The target was a thioredoxin family protein from Comamonas.

Target sequence: MQATAETTTWYVVCLCAQWCSTCRAYAPDFLAQAGLEQVGPAERYLWVDVEAHDDLLGDWDIETFPTLLIAQGDQPVFMGVLPPQIAVLARLVQSYKNEGAAPVGVNAAVAALWQQLRPRLADAK

Starting nanobody, numbered sequentially along the chain: EVQLVESGGGVVQPGGSLRLSCAASGSTIIFEVMAWYRQAPGKQRELVALILRGGFKISADSVKGRFTISRVNAKDTVYLQMNSLRPEDTALYYCYMLGVRRGKRLEYWGQGTLVTVSS

Backbone model:
């Protein structure tokens, strides 16, 4: 069985709200990563306004923002909070990609959430 | 009011070891993240190592294999064991803790403890 480009792609998702001051301060560095032209299956950095997906995320117990979700294809490996520095996030992503780090903060509910969320982000305009 | 109290810095020869510690006082906050950062003269503050409440750790490539972060959740305390110290490890080392309470991010920094590695 061969992996497709989408099943080998790493997704780095920042779940945020526009009213969150930490989110506004973090956004330039995060969006600079997203603005790097990542073509193909390497890494996709995705900024998600949770209010734009309220039908899915409104009942989800996200305690604070920003909350990070990292996944390979359909398989989430991390959901949680980090210090709001892009270098910290980059080091965490490297630990999953290059060092086989164990999943953190993931369970069946997070996996189900990601399966519903990912198609909305992959086809976004 | 939460205060982070650092200790363990000092002067050491290259190849030596130090153990830094940092405890939060006056806190009912559950800290999701504890970390050590450092700032050398003329440089920006950088992550040294980070540990999550469940024990997951990351560290900077420059200290990997030499520095080990650990924490004791019941004491709200984080440690950094520093082995095989090099002159380039000379810096102010800052304790950092991140908690969440009632949906609010609560970030705390220590005042810094100086580590000097010189012969």
């Amino acid at each position: 069985m061969q992996a497709t480009a989408e099943t080998t792609t790493w997704y780095v998702v920042c779940l945020c709200a526009q009213w969150c001051s930490t989110c506004r301060a973090y956004a330039p560095d995060f969006l600079a990563q997203a603005g790097l032209e990542q073509v193909g299956p390497a890494e996709r950095y995705l900024w998600v306004d949770v209010e734009a997906h309220d039908d899915l995320l409104g009942d989800w117990d996200i305690e604070t923002f920003p909350t990070l979700l990292i996944a390979q294809g359909d398989q989430p490996v991390f959901m949680g909070v980090l210090p709001p520095q892009i270098a910290v996030l980059a080091r965490l992503v490297q630990s999953y990609k290059n060092e086989g780090a164990a999943p953190v903060g993931v369970n069946a509910a997070v996996a189900a959430l990601w399966q519903q969320l990912r198609p909305r982000l992959a086809d976004a305009k | 009011e939460v205060q982070l109290v650092e200790s363990g810095g000092g002067v050491v020869q290259p190849g030596g070891s130090l153990r830094l510690s940092c405890a939060a006082s006056g806190s009912t906050i559950i800290f999701e993240v504890m970390a050590w950062y450092r700032q050398a003269p003329g440089k920006q503050r950088e992550l040294v190592a980070l540990i999550l409440r469940g024990g997951f750790k990351i560290s900077a490539d420059s200290v990997k294999g030499r520095f080990t972060i650990s924490r004791v959740n019941a004491k709200d305390t984080v440690y950094l064991q520093m082995n095989s110290l090099r002159p380039e490890d000379t810096a102010l080392y800052y304790c950092y803790m991140l908690g969440v309470r009632r949906g609010k991010r609560l970030e705390y920094w220590g005042q810094g403890t100086l580590v000097t590695v010189s012969s």

All structures and effects on binding described here were computed from models, and none was measured.

The first step was L50I, which was predicted to worsen binding. L50, in the binder's CDR2, rested against the target's loop residue P83, and isoleucine did the same. The contacts therefore did not explain the loss, although moving the branch closer to the backbone may have made a poorer fit to the proline ring. Leucine was retained.

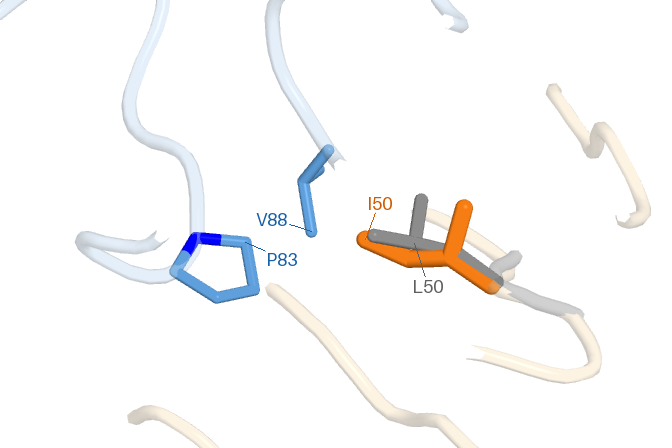
L50I beside the target's P83 and V88, with the old side chain in gray, the new one in orange and target residues in blue. Here and below, any dashes link polar atoms that lie close in one sampled model; the text counts only contacts that most of the models share.

With K104D, the modelled interface was likely better than that of the starting design. This CDR3 position only grazed the target's T64, whether it held lysine or aspartate, so no new contact accounted for the gain. Reversing the charge may have eased repulsion within a loop that also carried the binder's R101, R102 and R105. The mutation was carried forward.

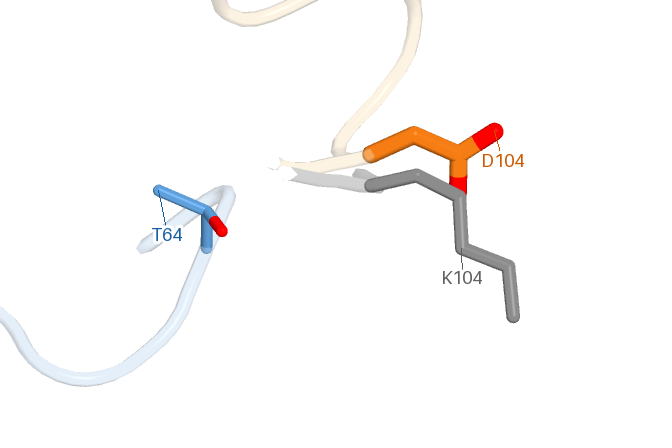
K104D with the target's T64.

I58V, by the next prediction, would make binding weaker than in the best design so far. Both isoleucine and valine at this CDR2 position lay against the target's helical residues R91 and L92. Elsewhere, the binder's L52 reached the target's V104, its L98 reached P83, and its D61 was no longer close to the target's like-charged E99. These shifts did not explain a loss, but valine, one carbon shorter, may have covered the helix less fully. Isoleucine stayed.

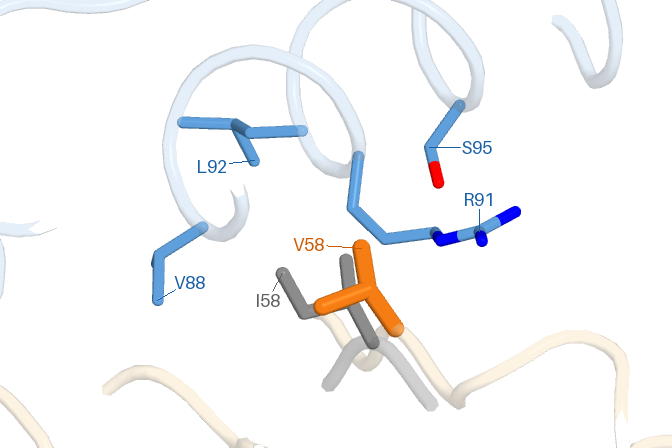
I58V with the target's V88, R91, L92 and S95.

For F56M, the predicted direction of binding was upward. Methionine at this CDR2 position kept the phenylalanine's contacts with the target's L92, Y96, A101 and V104, and its flexible chain may have followed that largely nonpolar surface better than a rigid ring. The binder's L52 also gained the target's V104, and its D61 drew away from E99, but both shifts had accompanied I58V without an overall benefit. The best design so far became K104D/F56M.

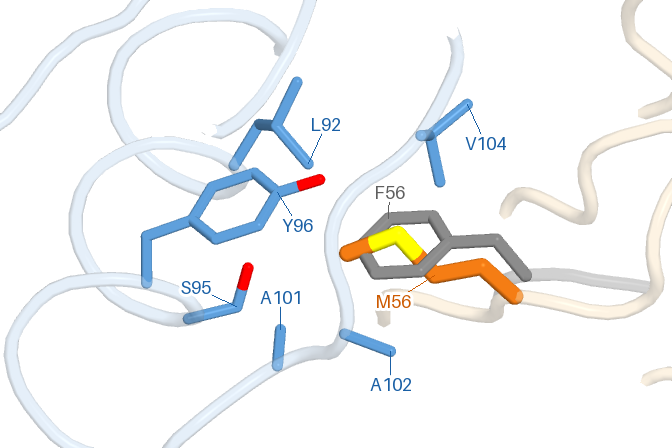
F56M with the target's L92, S95, Y96, A101, A102 and V104.

No effect on affinity was expected from S59D. In the best design so far, this CDR2 serine made only marginal contact with the target's R91, whereas aspartate formed a backbone hydrogen bond and a salt bridge with it. An exposed ion pair often repays little more than the cost of displacing water from its charges, which may be why the added bonds brought no advantage. The mutation was not adopted.

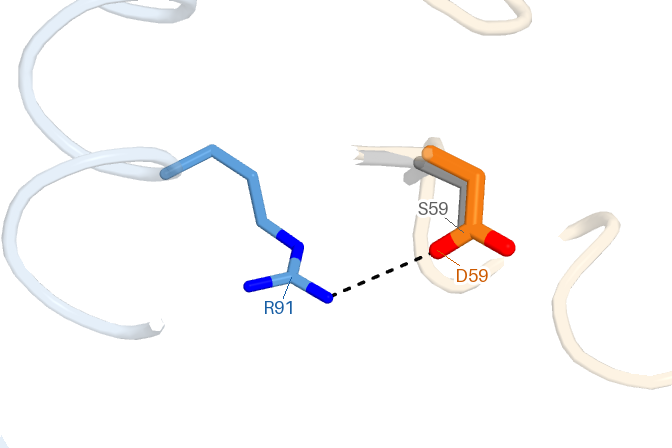
S59D with the target's R91.

The next step, L52A, was predicted to worsen binding greatly. The CDR2 leucine had leaned on the target's V104, while alanine made no lasting contact with the target at all. The binder's M56 also lost its hold on the target's Y96. This suggested that nonpolar bulk at position 52 both filled space at the interface and supported a neighbour in the loop. The mutation was discarded.

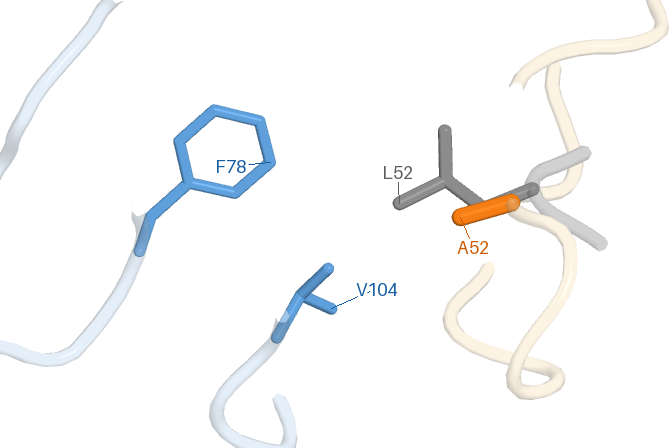
L52A with the target's F78 and V104.

The computed interface for R102S was about as good as that of the best design so far. The CDR3 arginine had only brushed the target's E63, and serine lost even that, while the binder's R105 picked up a contact with the target's T22. Despite their opposite charges, R102 and E63 seemed to contribute little as a pair. With nothing gained, arginine remained.

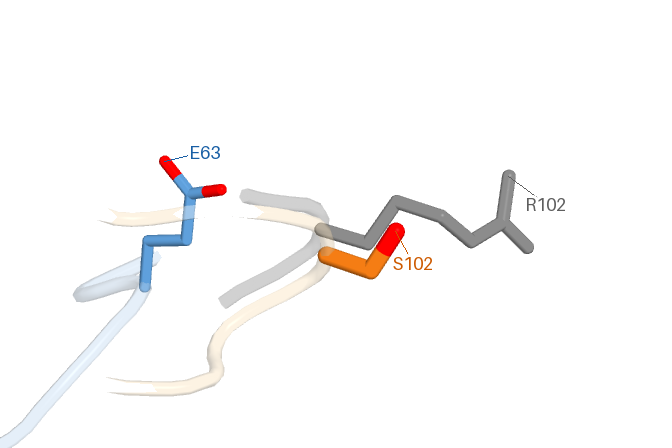
R102S with the target's E63.

According to the model, Y96H would weaken binding. The binder's Y96, at the base of CDR3, lay against the target's P83, a common pairing of an aromatic ring with proline. The smaller, more polar histidine ring kept that contact, so the contacts left the decline unexplained. Tyrosine was kept.

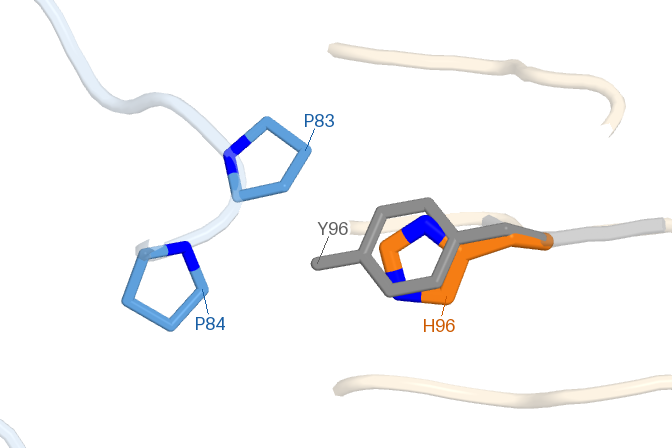
The binder mutation Y96H with the target's P83 and P84.

L98V sent predicted binding sharply downward. The leucine in CDR3 had spanned three consecutive target loop residues, V81, L82 and P83. Valine scarcely reached V81 and lost the other two, and the binder's V100 lost its own contact with V81. Since both side chains are hydrophobic, the likely problem was reach: valine was too short to cover this stretch of loop. The mutation was dropped.

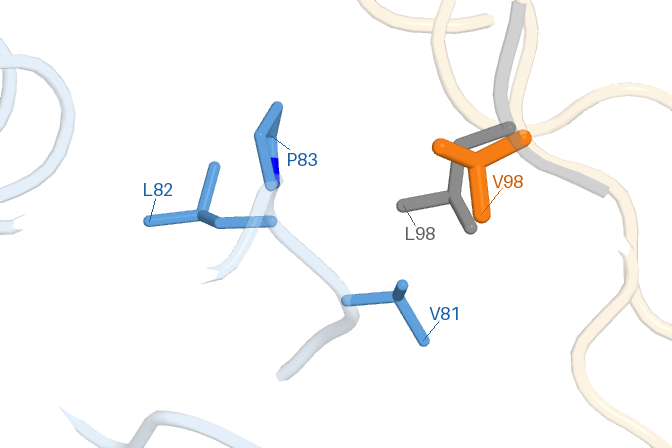
L98V with the target's V81, L82 and P83.

The expected effect of I58K on affinity was strongly detrimental. Isoleucine had packed against the target's R91 and L92, but with lysine the model could not place the binder reliably, so no new contacts could be assigned. A positive charge beside R91, in place of a nonpolar partner for L92, was a plausible but unconfirmed cause. Isoleucine was again retained.

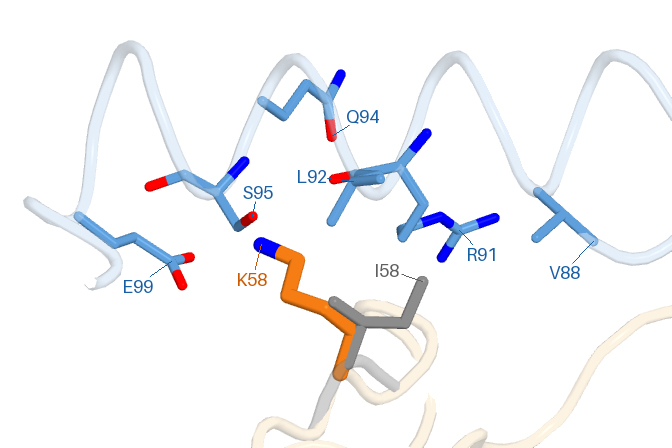
I58K laid onto the earlier design's pose, with the target's V88, R91, L92, Q94, S95 and E99.

Next came L52F, which was predicted to improve binding. Where leucine had touched only the target's V104, phenylalanine also reached F78, L82 and L92, joining hydrophobic residues from a strand, two loop segments and a helix. The binder's M56 gave up its contact with L92. Together with the loss on alanine, this suggested a nonpolar hollow that leucine had only partly filled. The best design so far became K104D/F56M/L52F.

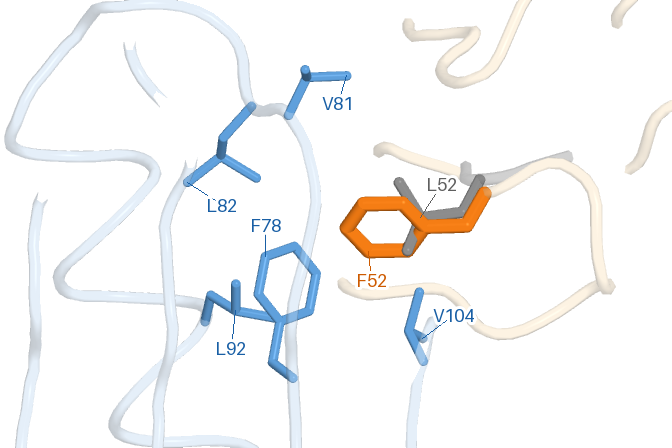
L52F with the target's F78, V81, L82, L92 and V104.

G103K gave a modelled interface roughly equal to that of the best design so far. The CDR3 glycine made a backbone hydrogen bond to the target's T64. Lysine preserved it and laid its side chain against the target's E63, though without forming a salt bridge. The position thus appeared to work through its main chain, with room for a side chain that added little. Glycine stayed.

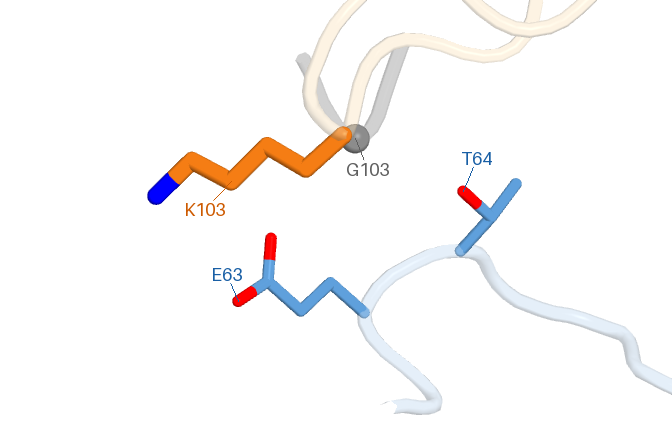
G103K with the target's E63 and T64.

The prediction for E32H was that it would make binding weaker. The CDR1 glutamate had packed against the target's V81, presumably through its nonpolar stem, and histidine held no stable contact. The binder's V33 also lost the target's P83, and its V100 lost T64. Its E107 gained packing on P84 and a hydrogen bond to Q85, which apparently did not compensate. The mutation was set aside.

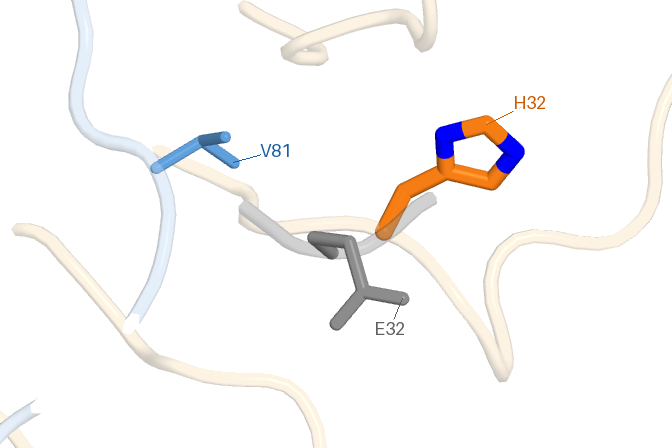
E32H with the target's V81.

With Y96N, predicted binding moved neither up nor down appreciably. Asparagine at the base of the binder's CDR3 hardly touched the target's P83, while the binder's R105 gained a contact with P84. That gain may have offset the loss of the ring, but the result showed that an aromatic residue was not essential here in the model. The mutation offered no advantage and was not kept.

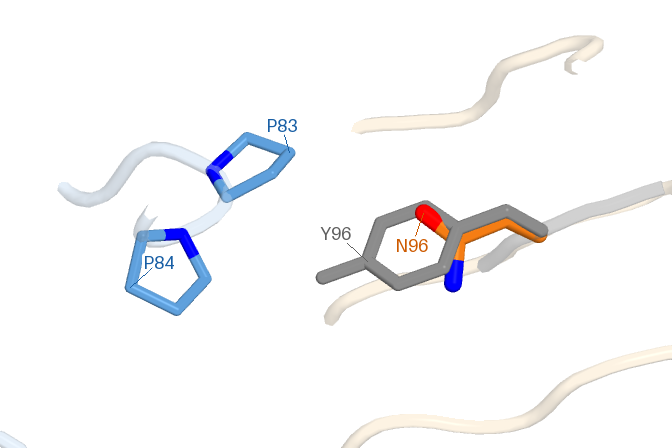
The binder mutation Y96N with the target's P83 and P84.

I58V was then tried on K104D/F56M/L52F, and this time little effect on affinity was expected. Valine stayed against the target's R91 but lost the contact that isoleucine made with L92. The binder's F52 now also covered L92, which may have made the shorter side chain easier to tolerate, although F56M too had been added since the earlier attempt. Isoleucine remained in place.

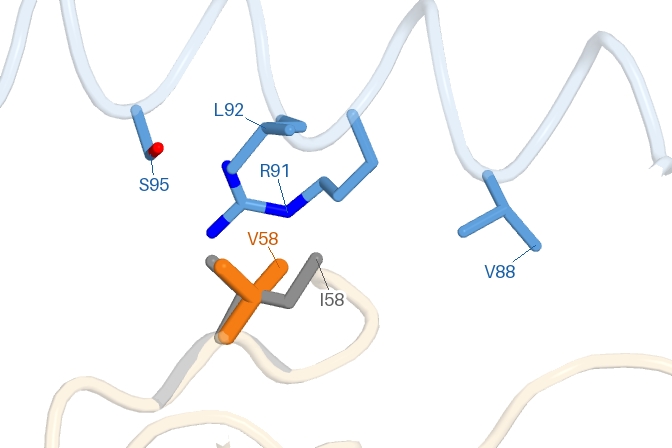
I58V in the K104D/F56M/L52F background, with the target's V88, R91, L92 and S95.

A further step, Y96W, was predicted to worsen binding. Tryptophan met the target's P83 as the binder's tyrosine had, but the binder's V33 lost its contact with that proline, perhaps crowded out by the larger ring. With histidine also worse and asparagine about equal, neither size nor contact with P83 explained the results at this position as a whole. Tyrosine was retained.

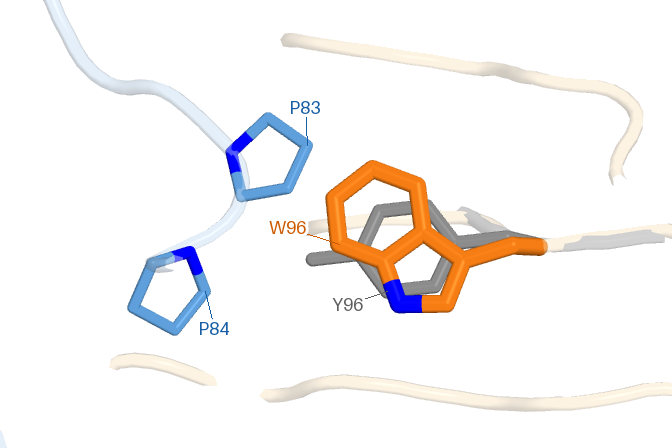
The binder mutation Y96W with the target's P83 and P84.

The best design overall was L52F/F56M/K104D. It was predicted to bind far better than the starting nanobody, and its interface was modelled with confidence.

Final sequence: EVQLVESGGGVVQPGGSLRLSCAASGSTIIFEVMAWYRQAPGKQRELVALIFRGGMKISADSVKGRFTISRVNAKDTVYLQMNSLRPEDTALYYCYMLGVRRGDRLEYWGQGTLVTVSS

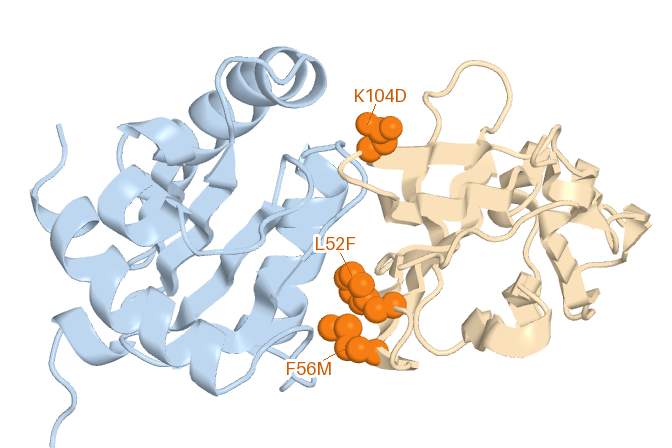
The whole final complex, with the target in pale blue, the binder in pale orange and the side chains that differ from the start as orange spheres.

Against this target, the predictions favored close nonpolar packing, chiefly from CDR2 and CDR3. Binder position 52 did best with a large hydrophobic side chain, phenylalanine, among the target's F78, L82, L92 and V104, and position 98 needed the reach of leucine across V81, L82 and P83. Methionine was preferred to phenylalanine at 56, against the target's Y96, A101, A102 and V104. Isoleucine was the safest choice at 58, beside R91 and L92, with valine tolerated only in the later background. Leucine at 50 and tyrosine at 96 were not bettered as partners for P83, nor was glutamate at 32 for V81.

Polar contacts accompanied this core, although most were never tested by mutation. The binder's Y37 hydrogen-bonded to the target's Q85, its D61 and K64 paired with R91 and E99 respectively, and its G103 and R105 made hydrogen bonds to T64 and the backbone of L82. The predictions favored aspartate over lysine at binder position 104, but gave no reward for a new charge at 59 or 103. Above all, they argued against shortening the side chains at 52 and 98 or placing lysine at 58, and less strongly against isoleucine at 50, histidine at 32, and histidine or tryptophan at 96.